The target is the uncharacterized FAD-binding protein C1783.01 of Schizosaccharomyces pombe: YGIFAAPILDVRVLTNPGAVKRTYNLCLDISKYPLLEGKDWKIGGSFGIMPPNSDAEVLHLAHLLKIPQHELYVTKVLRTNGGRWPTIWGEDKPRCLYTSLYHIFKWCSDFISKPPTKSLIRLLAEHTLNPVEKSVLLALSDFRQDESYCRICTQSCVTLPDILEAFPSCHPPVDHLISALPQLMPRWYSISNDPSLANKRLEMAFTVQEYHSPNGQSRTGICTGFLEDLALAFLKARHDGSLANKKFTVPMFRGVQQNPFAK

The starting binder is an antibody Fv: VH: EVQLVQSGAEVKKPGESLRISCKGSGYTFTGYYMHWVRQAPGQGLEWMGGISPNSGGTGYNQKFKGRVTISADKSISTAYLQWSSLKASDTAMYYCARSYDLGYEQSWFDPWGQGTLVTVSS VL: AIQLTQSPSSLSASVGDRVTITCSATQSLSYMHWYLQKPGQSPQLLIYLGSDRASGVPDRFSGSGSGTDFTLKISRVEAEDVGVYYCMQSYRYPWTFGQGTKVEIK

Computed backbone of the complex, before any changes:
């Protein structure tokens, strides 16, 4: 299945007064979802959401990599599968993609939700001019010891942008960087209603995942943060009476899953 | 035309129970949160807690937890604030206020009830 | 809990004066909400979501700010603007108000 842009029909705030965590219910219009014969929506089934990185994070990364704004949006021809740009779902035939660095960072590369790998840090060290900065990056990537890497990168929730800020003499080639970055992966959610009984409407609930950066700033998970931003914008537009002038969609796809509780 | 109408002023003695009410009209009662805000004489505003009338879920400012109970009867569009045992320090003006259900940071009070003055004296 | 500190605590203005009230938060916020409590009345919404005026609020009232510092301005004060102004945050529970700014008209 391809990714479907499901319109948001309704948002309900599920968060009780005084709650520490924020929870929402989304109602999605799946009436135009392309179904394969014999595969329909089931209560208790799953579906995937493809969360993009925020524009703020993409523009910040581009700034740190010193990518000129005009070059960020230039359409390039990229070869997939067996080249530099494998597909998210393991597409096995090479094809040409007409895309930009913006689109790759927005939809394809995970530079936020996971700490950089030791191999990525070694690539960064190889392209770092300051000898002191280089030696620190080499120590972090050292396969003979994990203690510094675990403490600094994993336990402190360090991201690629955090490293690029801390090591200003690091100038990796962008195409090498993109090849080394993991792909953005879908996040999976359970269907909480029966869409066949609910006029092809899919309901789901989510709780915002919060964590803290190394300098103590609050950050949200990529998918639940993306969903919250949409939910807040929808609620504001409905309140302001501007809902008809705006389009709110969730990029999603159907999971194929038997109900494990068979009731 | 959205209105919150509160019950009348109360004069009570320490140790007595009290329930004051707030009736909403001109809107779908279960689509919004209802909150209680306290204003002690000559003092500022203090959020006490709130309720989702649809789910019955409540939350309290820790300062008032265990001192008051917030409830609602959605069949009559009415929220309640209740004490089991009043203290002289409970003398204050009490407002109900509706909040918009617009999520994180996007909540504010509109409208407010007219207030219920509660006087607790021996 | 997030503390909100208003400045000044009180002021006296003449009709036509410009009035500025500030609200400082102990944490960074996206939005501030503002209320006016006229003498003998319940509070009423003045500004929500930082800069949006409530229905019926004149355009002489404006809100601005971000981060930890927020401002309410009255461009030309009128006699009816007397009362206590409160800022409020809804970023984290418990929701909190500033201590209030009393505005008197000479």
């Amino acid at each position: 299945y391809g990714i479907f842009a499901a319109p948001i029909l309704d948002v309900r705030v599920l968060t009780n007064p005084g709650a520490v965590k924020r929870t929402y219910n989304l109602c999605l219009d799946i009436s135009k979802y392309p179904l394969l014969e014999g595969k329909d929506w089931k209560i208790g089934g799953s579906f995937g959401i493809m969360p993009p990185n925020s524009d703020a994070e993409v523009l910040h990364l581009a700034h740190l990599l010193k990518i000129p704004q005009h070059e960020l949006y230039v359409t390039k021809v990229l070869r997939t599968n067996g080249g530099r740009w494998p597909t998210i779902w393991g597409e096995d035939k090479p094809r040409c993609l007409y895309t930009s660095l913006y689109h790759i960072f927005k939809w394809c590369s995970d530079f936020i939700s996971k700490p950089p790998t030791k191999s990525l840090i070694r690539l960064l060290a190889e392209h770092t001019l300051n000898p002191v900065e280089k030696s620190v990056l080499l120590a972090l990537s050292d396969f003979r010891q994990d203690e510094s890497y675990c403490r600094i990168c994993t336990q402190s929730c360090v991201t690629l942008p955090d490293i690029l800020e801390a090591f200003p003499s690091c100038h990796p080639p962008v195409d090498h960087l993109i090849s080394a970055l993991p792909q953005l992966m879908p996040r999976w959610y359970s269907i909480s209603n029966d869409p066949s009984l609910a006029n092809k409407r899919l309901e789901m609930a989510f709780t915002v995942q919060e964590y803290h950066s190394p300098n103590g700033q609050s950050r949200t998970g990529i998918c639940t943060g993306f969903l919250e931003d949409l939910a807040l914008a929808f609620l504001k537009a409905r309140h302001d009476g501007s809902l008809a002038n705006k389009k709110f969609t969730v990029p999603m796809f159907r999971g194929v899953q038997q109900n494990p509780f068979a009731k | 035309e959205v209105q919150l109408v509160q019950s009348g002023a109360e004069v009570k003695k320490p140790g007595e129970s009290l329930r004051i009410s707030c009736k909403g009209s001109g809107y779908t009662f279960t689509g919004y949160y209802m909150h209680w805000v306290r204003q002690a004489p000559g003092q500022g505003l203090e959020w006490m807690g709130g309720i989702s009338p649809n789910s019955g879920g409540t939350g309290y400012n820790q300062k008032f937890k265990g001192r008051v109970t917030i409830s609602a009867d959605k069949s009559i569009s009415t929220a309640y604030l209740q004490w089991s045992s009043l203290k002289a320090s409970d003398t204050a003006m009490y407002y109900c206020a509706r909040s918009y259900d617009l999520g994180y940071e996007q909540s504010w009070f509109d409208p407010w009830g007219q207030g219920t003055l509660v006087t607790v004296s021996s | 809990a997030i503390q909100l500190t208003q400045s000044p605590s009180s002021l006296s203005a003449s009709v036509g004066d410009r009035v500025t009230i500030t609200c400082s938060a102990t944490q960074s916020l996206s939005y501030m909400h503002w209320y006016l409590q006229k003498p003998g009345q319940s509070p009423q919404l003045l500004i929500y979501l930082g800069s949006d005026r409530a229905s019926g609020v004149p355009d002489r009232f404006s809100g601005s700010g971000s981060g930890t510092d927020f401002t309410l301005k009255i461009s030309r004060v009128e006699a009816e603007d007397v009362g206590v102004y409160y800022c409020m945050q809804s970023y984290r529970y418990p929701w909190t108000f500033g201590q209030g700014t009393k505005v008197e008209i000479k």

HC and LC mark the binder's heavy and light chains, each numbered sequentially; all other residues are the target's. Every complex here is modeled, and every outcome is a prediction, not a measurement.

The site has three parts. A helix bearing E228, L232, L235, K236 and H239 meets CDR-H3 and LC L49. The loop around P17 meets HC Y33 and LC Y93. Nearby, R22 and E210 face LC R92.

Take HC G31E/S107N with LC Y91L, at three loop positions without a lasting target contact. Is this candidate predicted to bind more strongly?

Prediction: No, it appears comparable. The new side chains do not engage the target either, which may explain why. The starting design remains the incumbent.

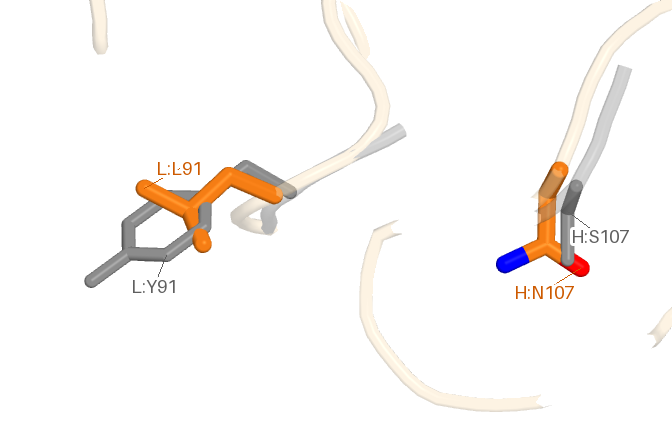
LC Y91L and HC S107N, old side chains gray and new ones orange, with no target residue (blue in other close-ups) near enough to draw. Only one of the repeated predictions is pictured each time, with dashes for its possible hydrogen bonds; the text follows the consensus of the predictions, so the two can differ.

In CDR-H3, HC D101 rests on V13, HC L102 lies against L235 and H239, and HC Q106 touches L232 and hydrogen-bonds to its backbone. Should we expect better binding with HC D101Y/L102D/Q106V?

Prediction: No, far worse. No reliable pose emerges. Plausibly, a carboxylate suits hydrophobic L235 poorly, and valine cannot supply glutamine's hydrogen bond.

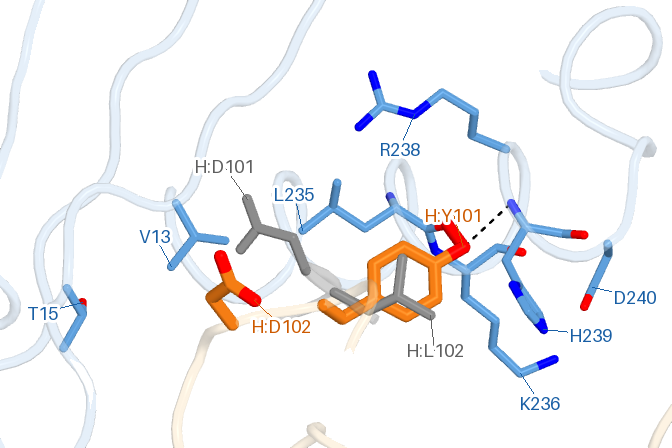
HC D101Y/L102D with target residues including V13, L235 and H239.

HC Y33, in CDR-H1, covers P17 and hydrogen-bonds to the T15 backbone, while LC L49, in CDR-L2, leans on K236. Change both, along with those V13 and L232 contacts. Is the predicted effect of HC Y33N/D101F/Q106V with LC L49T on affinity positive, negative, or null?

Prediction: Strongly negative. The binder cannot be placed with confidence. Smaller side chains may cost packing on both loop and helix, though no single change can be blamed.

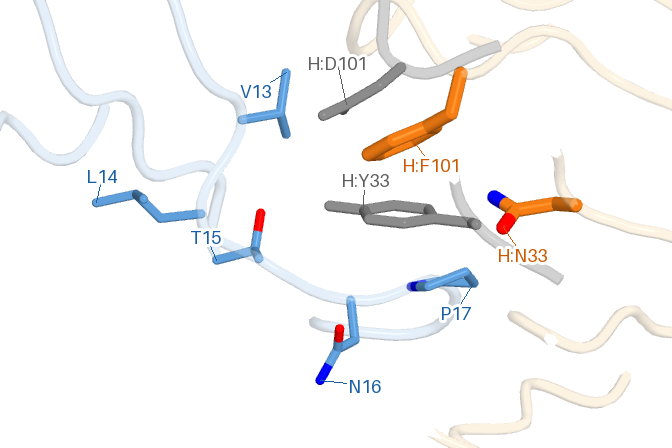
HC Y33N/D101F beside target V13 through P17.

HC Y100 sits against H239, which HC L102 also touches along with L235. Would changing these and two noncontacting positions, in HC G31E/Y100H/L102M/S107N, hurt the modeled grip?

Prediction: No, it would improve it slightly, and this becomes the incumbent. HC H100 only grazes H239, while HC M102 keeps leucine's partners and adds K236. Methionine's flexible reach may help, but its contribution is not isolated.

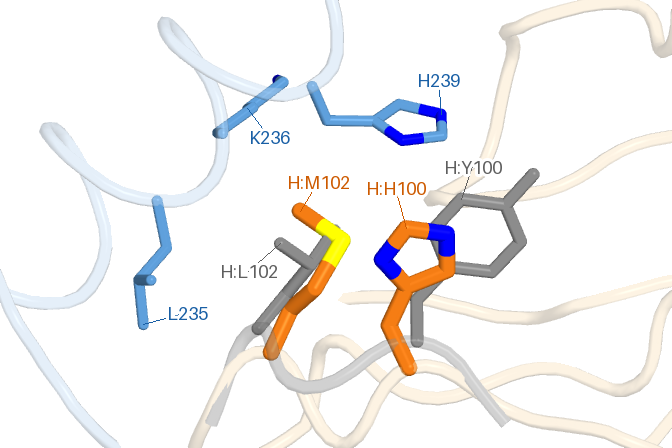
HC Y100H/L102M with target L235, K236 and H239.

HC M102 and LC L49 now share K236. HC G103 skims V13, Y24, L232 and L235, and HC Y104 lies against R22, E228 and L232, its backbone hydrogen-bonded to Y24. Is HC M102V/G103M/Y104D with LC L49D predicted to bind more strongly?

Prediction: No, it appears to bind far more weakly. The pose is uncertain. Glycine's spot may lack room for methionine, and HC D104 could repel E228.

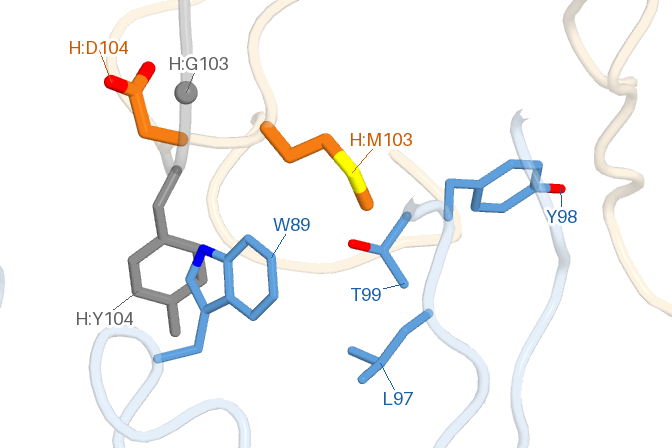
HC G103M/Y104D, the old binder overlaid on the new pose, with target W89, L97, Y98 and T99.

HC G59, in CDR-H2, shares a backbone hydrogen bond with P17. HC H100 brushes H239, HC Q106 holds L232, and LC L49 meets K236. Is binding expected to be better with HC G59H/H100Y/Q106L and LC L49E?

Prediction: No, far worse. There is no trustworthy pose to inspect. Like valine, leucine at HC 106 lacks the amide that bonds to the helix backbone, one possible cause among several.

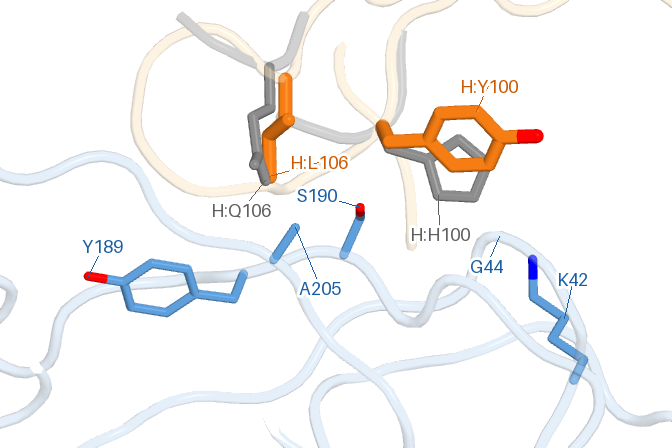
HC H100Y/Q106L, the old binder overlaid on the new pose, with target residues including K42, Y189 and S190.

HC M102 lies along the helix, and HC Y104 against R22, E228 and L232. LC Q27, in CDR-L1, has no steady partner. LC R92, in CDR-L3, salt-bridges E210 and hydrogen-bonds to S218, close to positively charged R22. What sign is predicted for the effect of HC M102L/Y104R with LC Q27R/R92Y on affinity?

Prediction: Positive, and large. We have a new incumbent. HC R104 keeps tyrosine's contacts and adds a salt bridge to E228, despite neighboring R22. LC Y92 presses against E210 and hydrogen-bonds to it, LC R27 grazes S218, and HC L102 gives up K236. The gain plausibly comes from pairing with E228 and removing a repulsion at LC 92, but we cannot divide the credit.

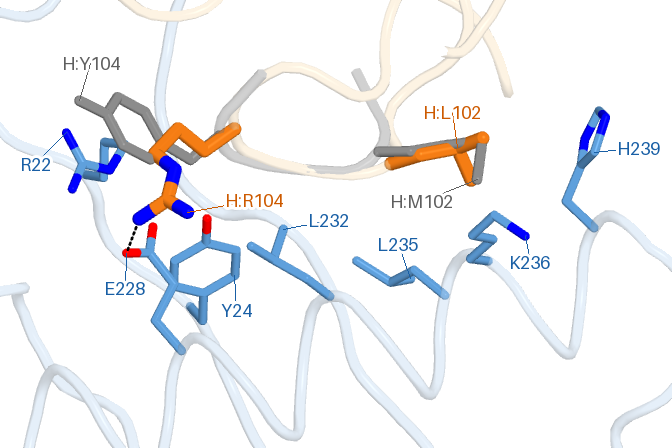
HC M102L/Y104R with target residues including R22, E228, L232 and L235.

LC R27 grazes S218, LC S90 has no lasting contact, and LC Y92 holds E210. Would LC R27Q/S90H/Y92Q hurt the modeled grip?

Prediction: Yes, it would weaken binding greatly. No dependable pose is found. Losing the ring against E210 may contribute, or histidine may disturb CDR-L3.

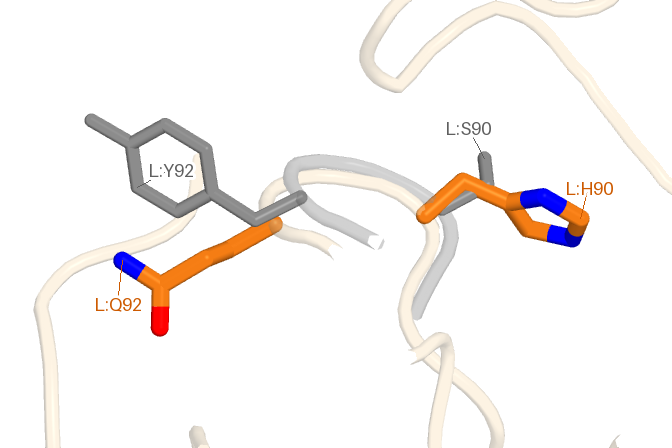
LC S90H/Y92Q, the old binder overlaid on the new pose, with no target residue in range.

LC A54, in CDR-L2, does not steadily touch the target. Is LC A54F alone predicted to bind more strongly?

Prediction: No, it appears to bind more weakly. Phenylalanine finds no partner either, and elsewhere LC R27 gains a hydrogen bond to S218. The contacts do not explain the loss.

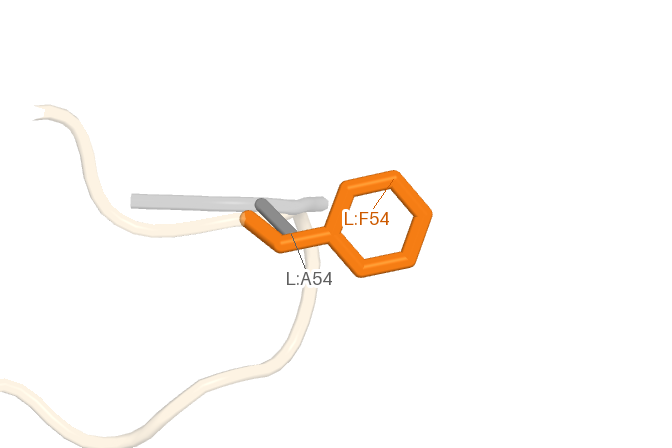
LC A54F, with no target residue near enough to draw.

HC E31 has no steady partner, while LC R27 skims S218 and LC Y92 bonds to E210. Should binding be better in the model with HC E31K and LC R27Q/Y92Q?

Prediction: No, probably worse. The pose shifts. HC K31 stays unengaged and LC Q27 still skims S218, but LC Q92 lets go of E210, which may contribute.

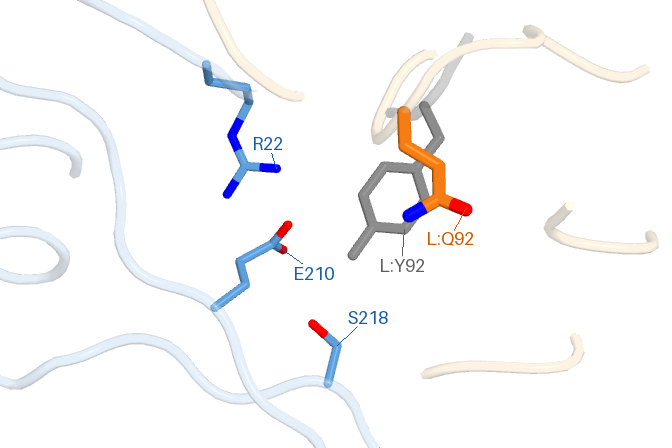
LC Y92Q with target R22, E210 and S218.

HC S52, in CDR-H2, lightly touches P17, and LC Y92 sits on E210. Is the computed effect of HC S52N with LC Y92Q on affinity positive, negative, or null?

Prediction: Strongly negative. The binder's placement becomes unreliable. Disturbing two parts of the interface together may be too much.

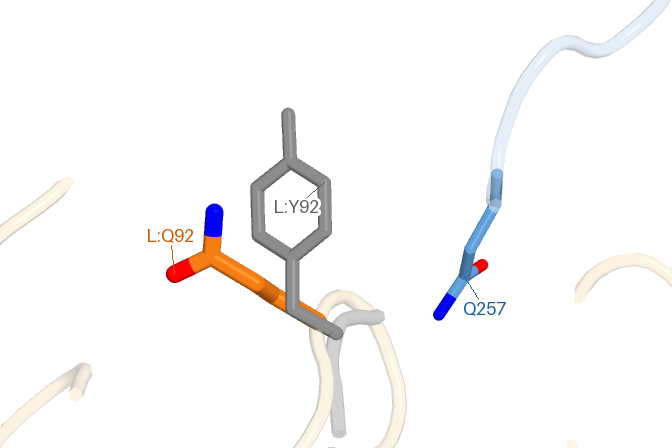
LC Y92Q, the old binder overlaid on the new pose, with target Q257.

LC R27 has only its glancing contact with S218, and LC A54 no lasting one. Would LC R27Q/A54E hurt the predicted grip?

Prediction: No, it would improve it slightly, so this candidate becomes the incumbent. Neither new residue engages the target. Both changes lower the binder's net charge, but direct contacts offer no explanation.

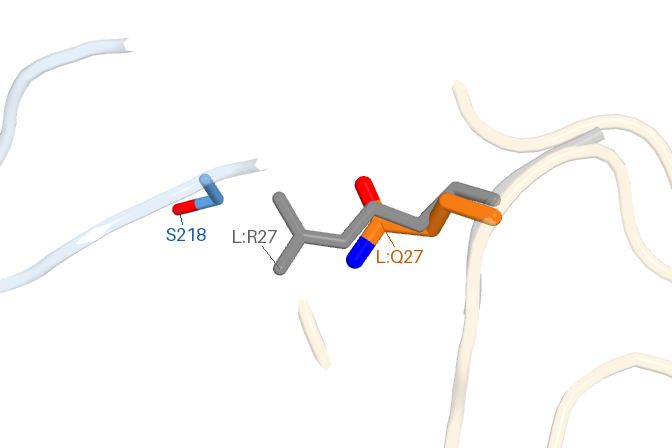
LC R27Q with target S218.

HC D101 rests on V13, and LC Y92 now hydrogen-bonds to both E210 and S218. Is HC D101N with LC Y92Q predicted to bind more strongly?

Prediction: No, it appears comparable, and the incumbent stays. HC N101, similar in shape to aspartate, keeps V13, while LC Q92 loses both partners. So either tyrosine is dispensable here or asparagine compensates.

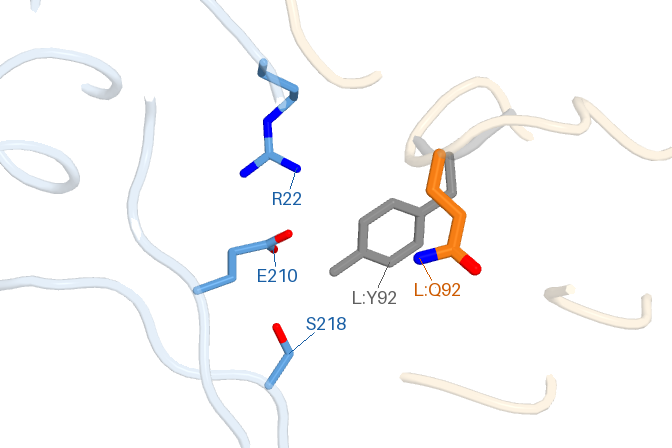
LC Y92Q alongside target R22, E210 and S218.

HC S99, in CDR-H3, and LC E54 lack steady contacts, whereas LC Y92 holds E210 and S218. Is binding expected to be better with HC S99T and LC E54A/Y92Q?

Prediction: No, far worse. No convincing pose results. Since the previous candidate tolerates LC Y92Q, the accompanying changes probably matter; branched threonine might reshape CDR-H3.

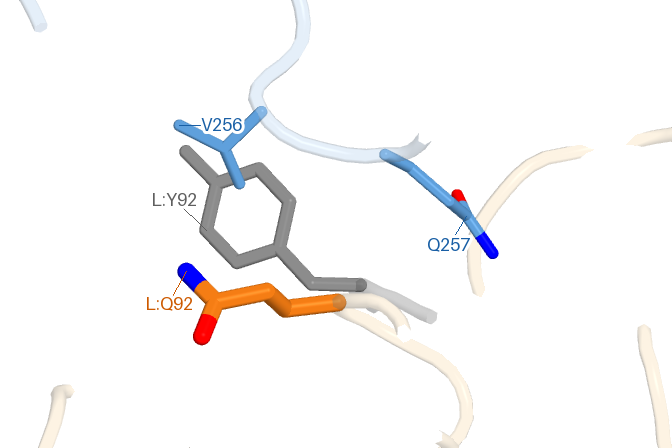
LC Y92Q, the old binder overlaid on the new pose, with target V256 and Q257.

The best design therefore carries HC G31E/Y100H/Y104R/S107N and LC A54E/R92Y. Its interface is confidently modeled, and its predicted binding is far better than the starting design's.

Its sequence is: VH: EVQLVQSGAEVKKPGESLRISCKGSGYTFTEYYMHWVRQAPGQGLEWMGGISPNSGGTGYNQKFKGRVTISADKSISTAYLQWSSLKASDTAMYYCARSHDLGREQNWFDPWGQGTLVTVSS VL: AIQLTQSPSSLSASVGDRVTITCSATQSLSYMHWYLQKPGQSPQLLIYLGSDRESGVPDRFSGSGSGTDFTLKISRVEAEDVGVYYCMQSYYYPWTFGQGTKVEIK

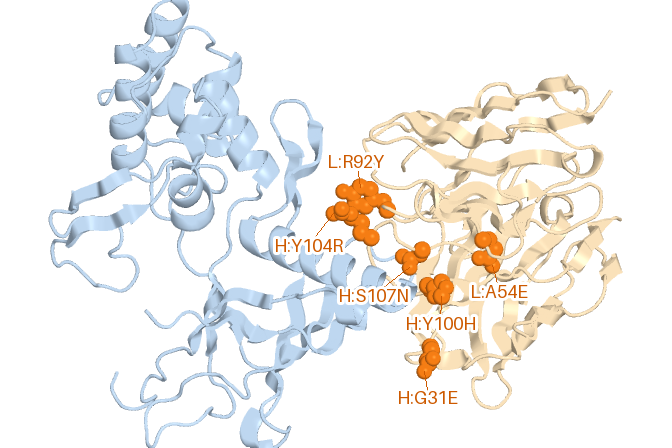
The final complex, target pale blue and binder pale orange, with side chains that differ from the start as orange spheres.

So what does this target want? Along the helix, the predictions favor arginine at HC 104 to pair with E228, leucine or methionine at HC 102 against L235, and glutamine at HC 106 for the L232 backbone. HC H100 and HC W108 set rings against H239, and LC L49 covers K236. Around P17, the predictions favor keeping aromatic HC Y33 and LC Y93 and small HC G59, with aspartate or asparagine at HC 101 beside V13. Facing E210 and S218, they lean toward a neutral, hydrogen-bonding tyrosine at LC 92.

They disfavor phenylalanine at LC 54. With less certainty, because these changes come in groups, they also argue against aspartate at HC 102 or HC 104, bulk at HC 103, hydrophobic replacements at HC 106, and polar or acidic ones at LC 49.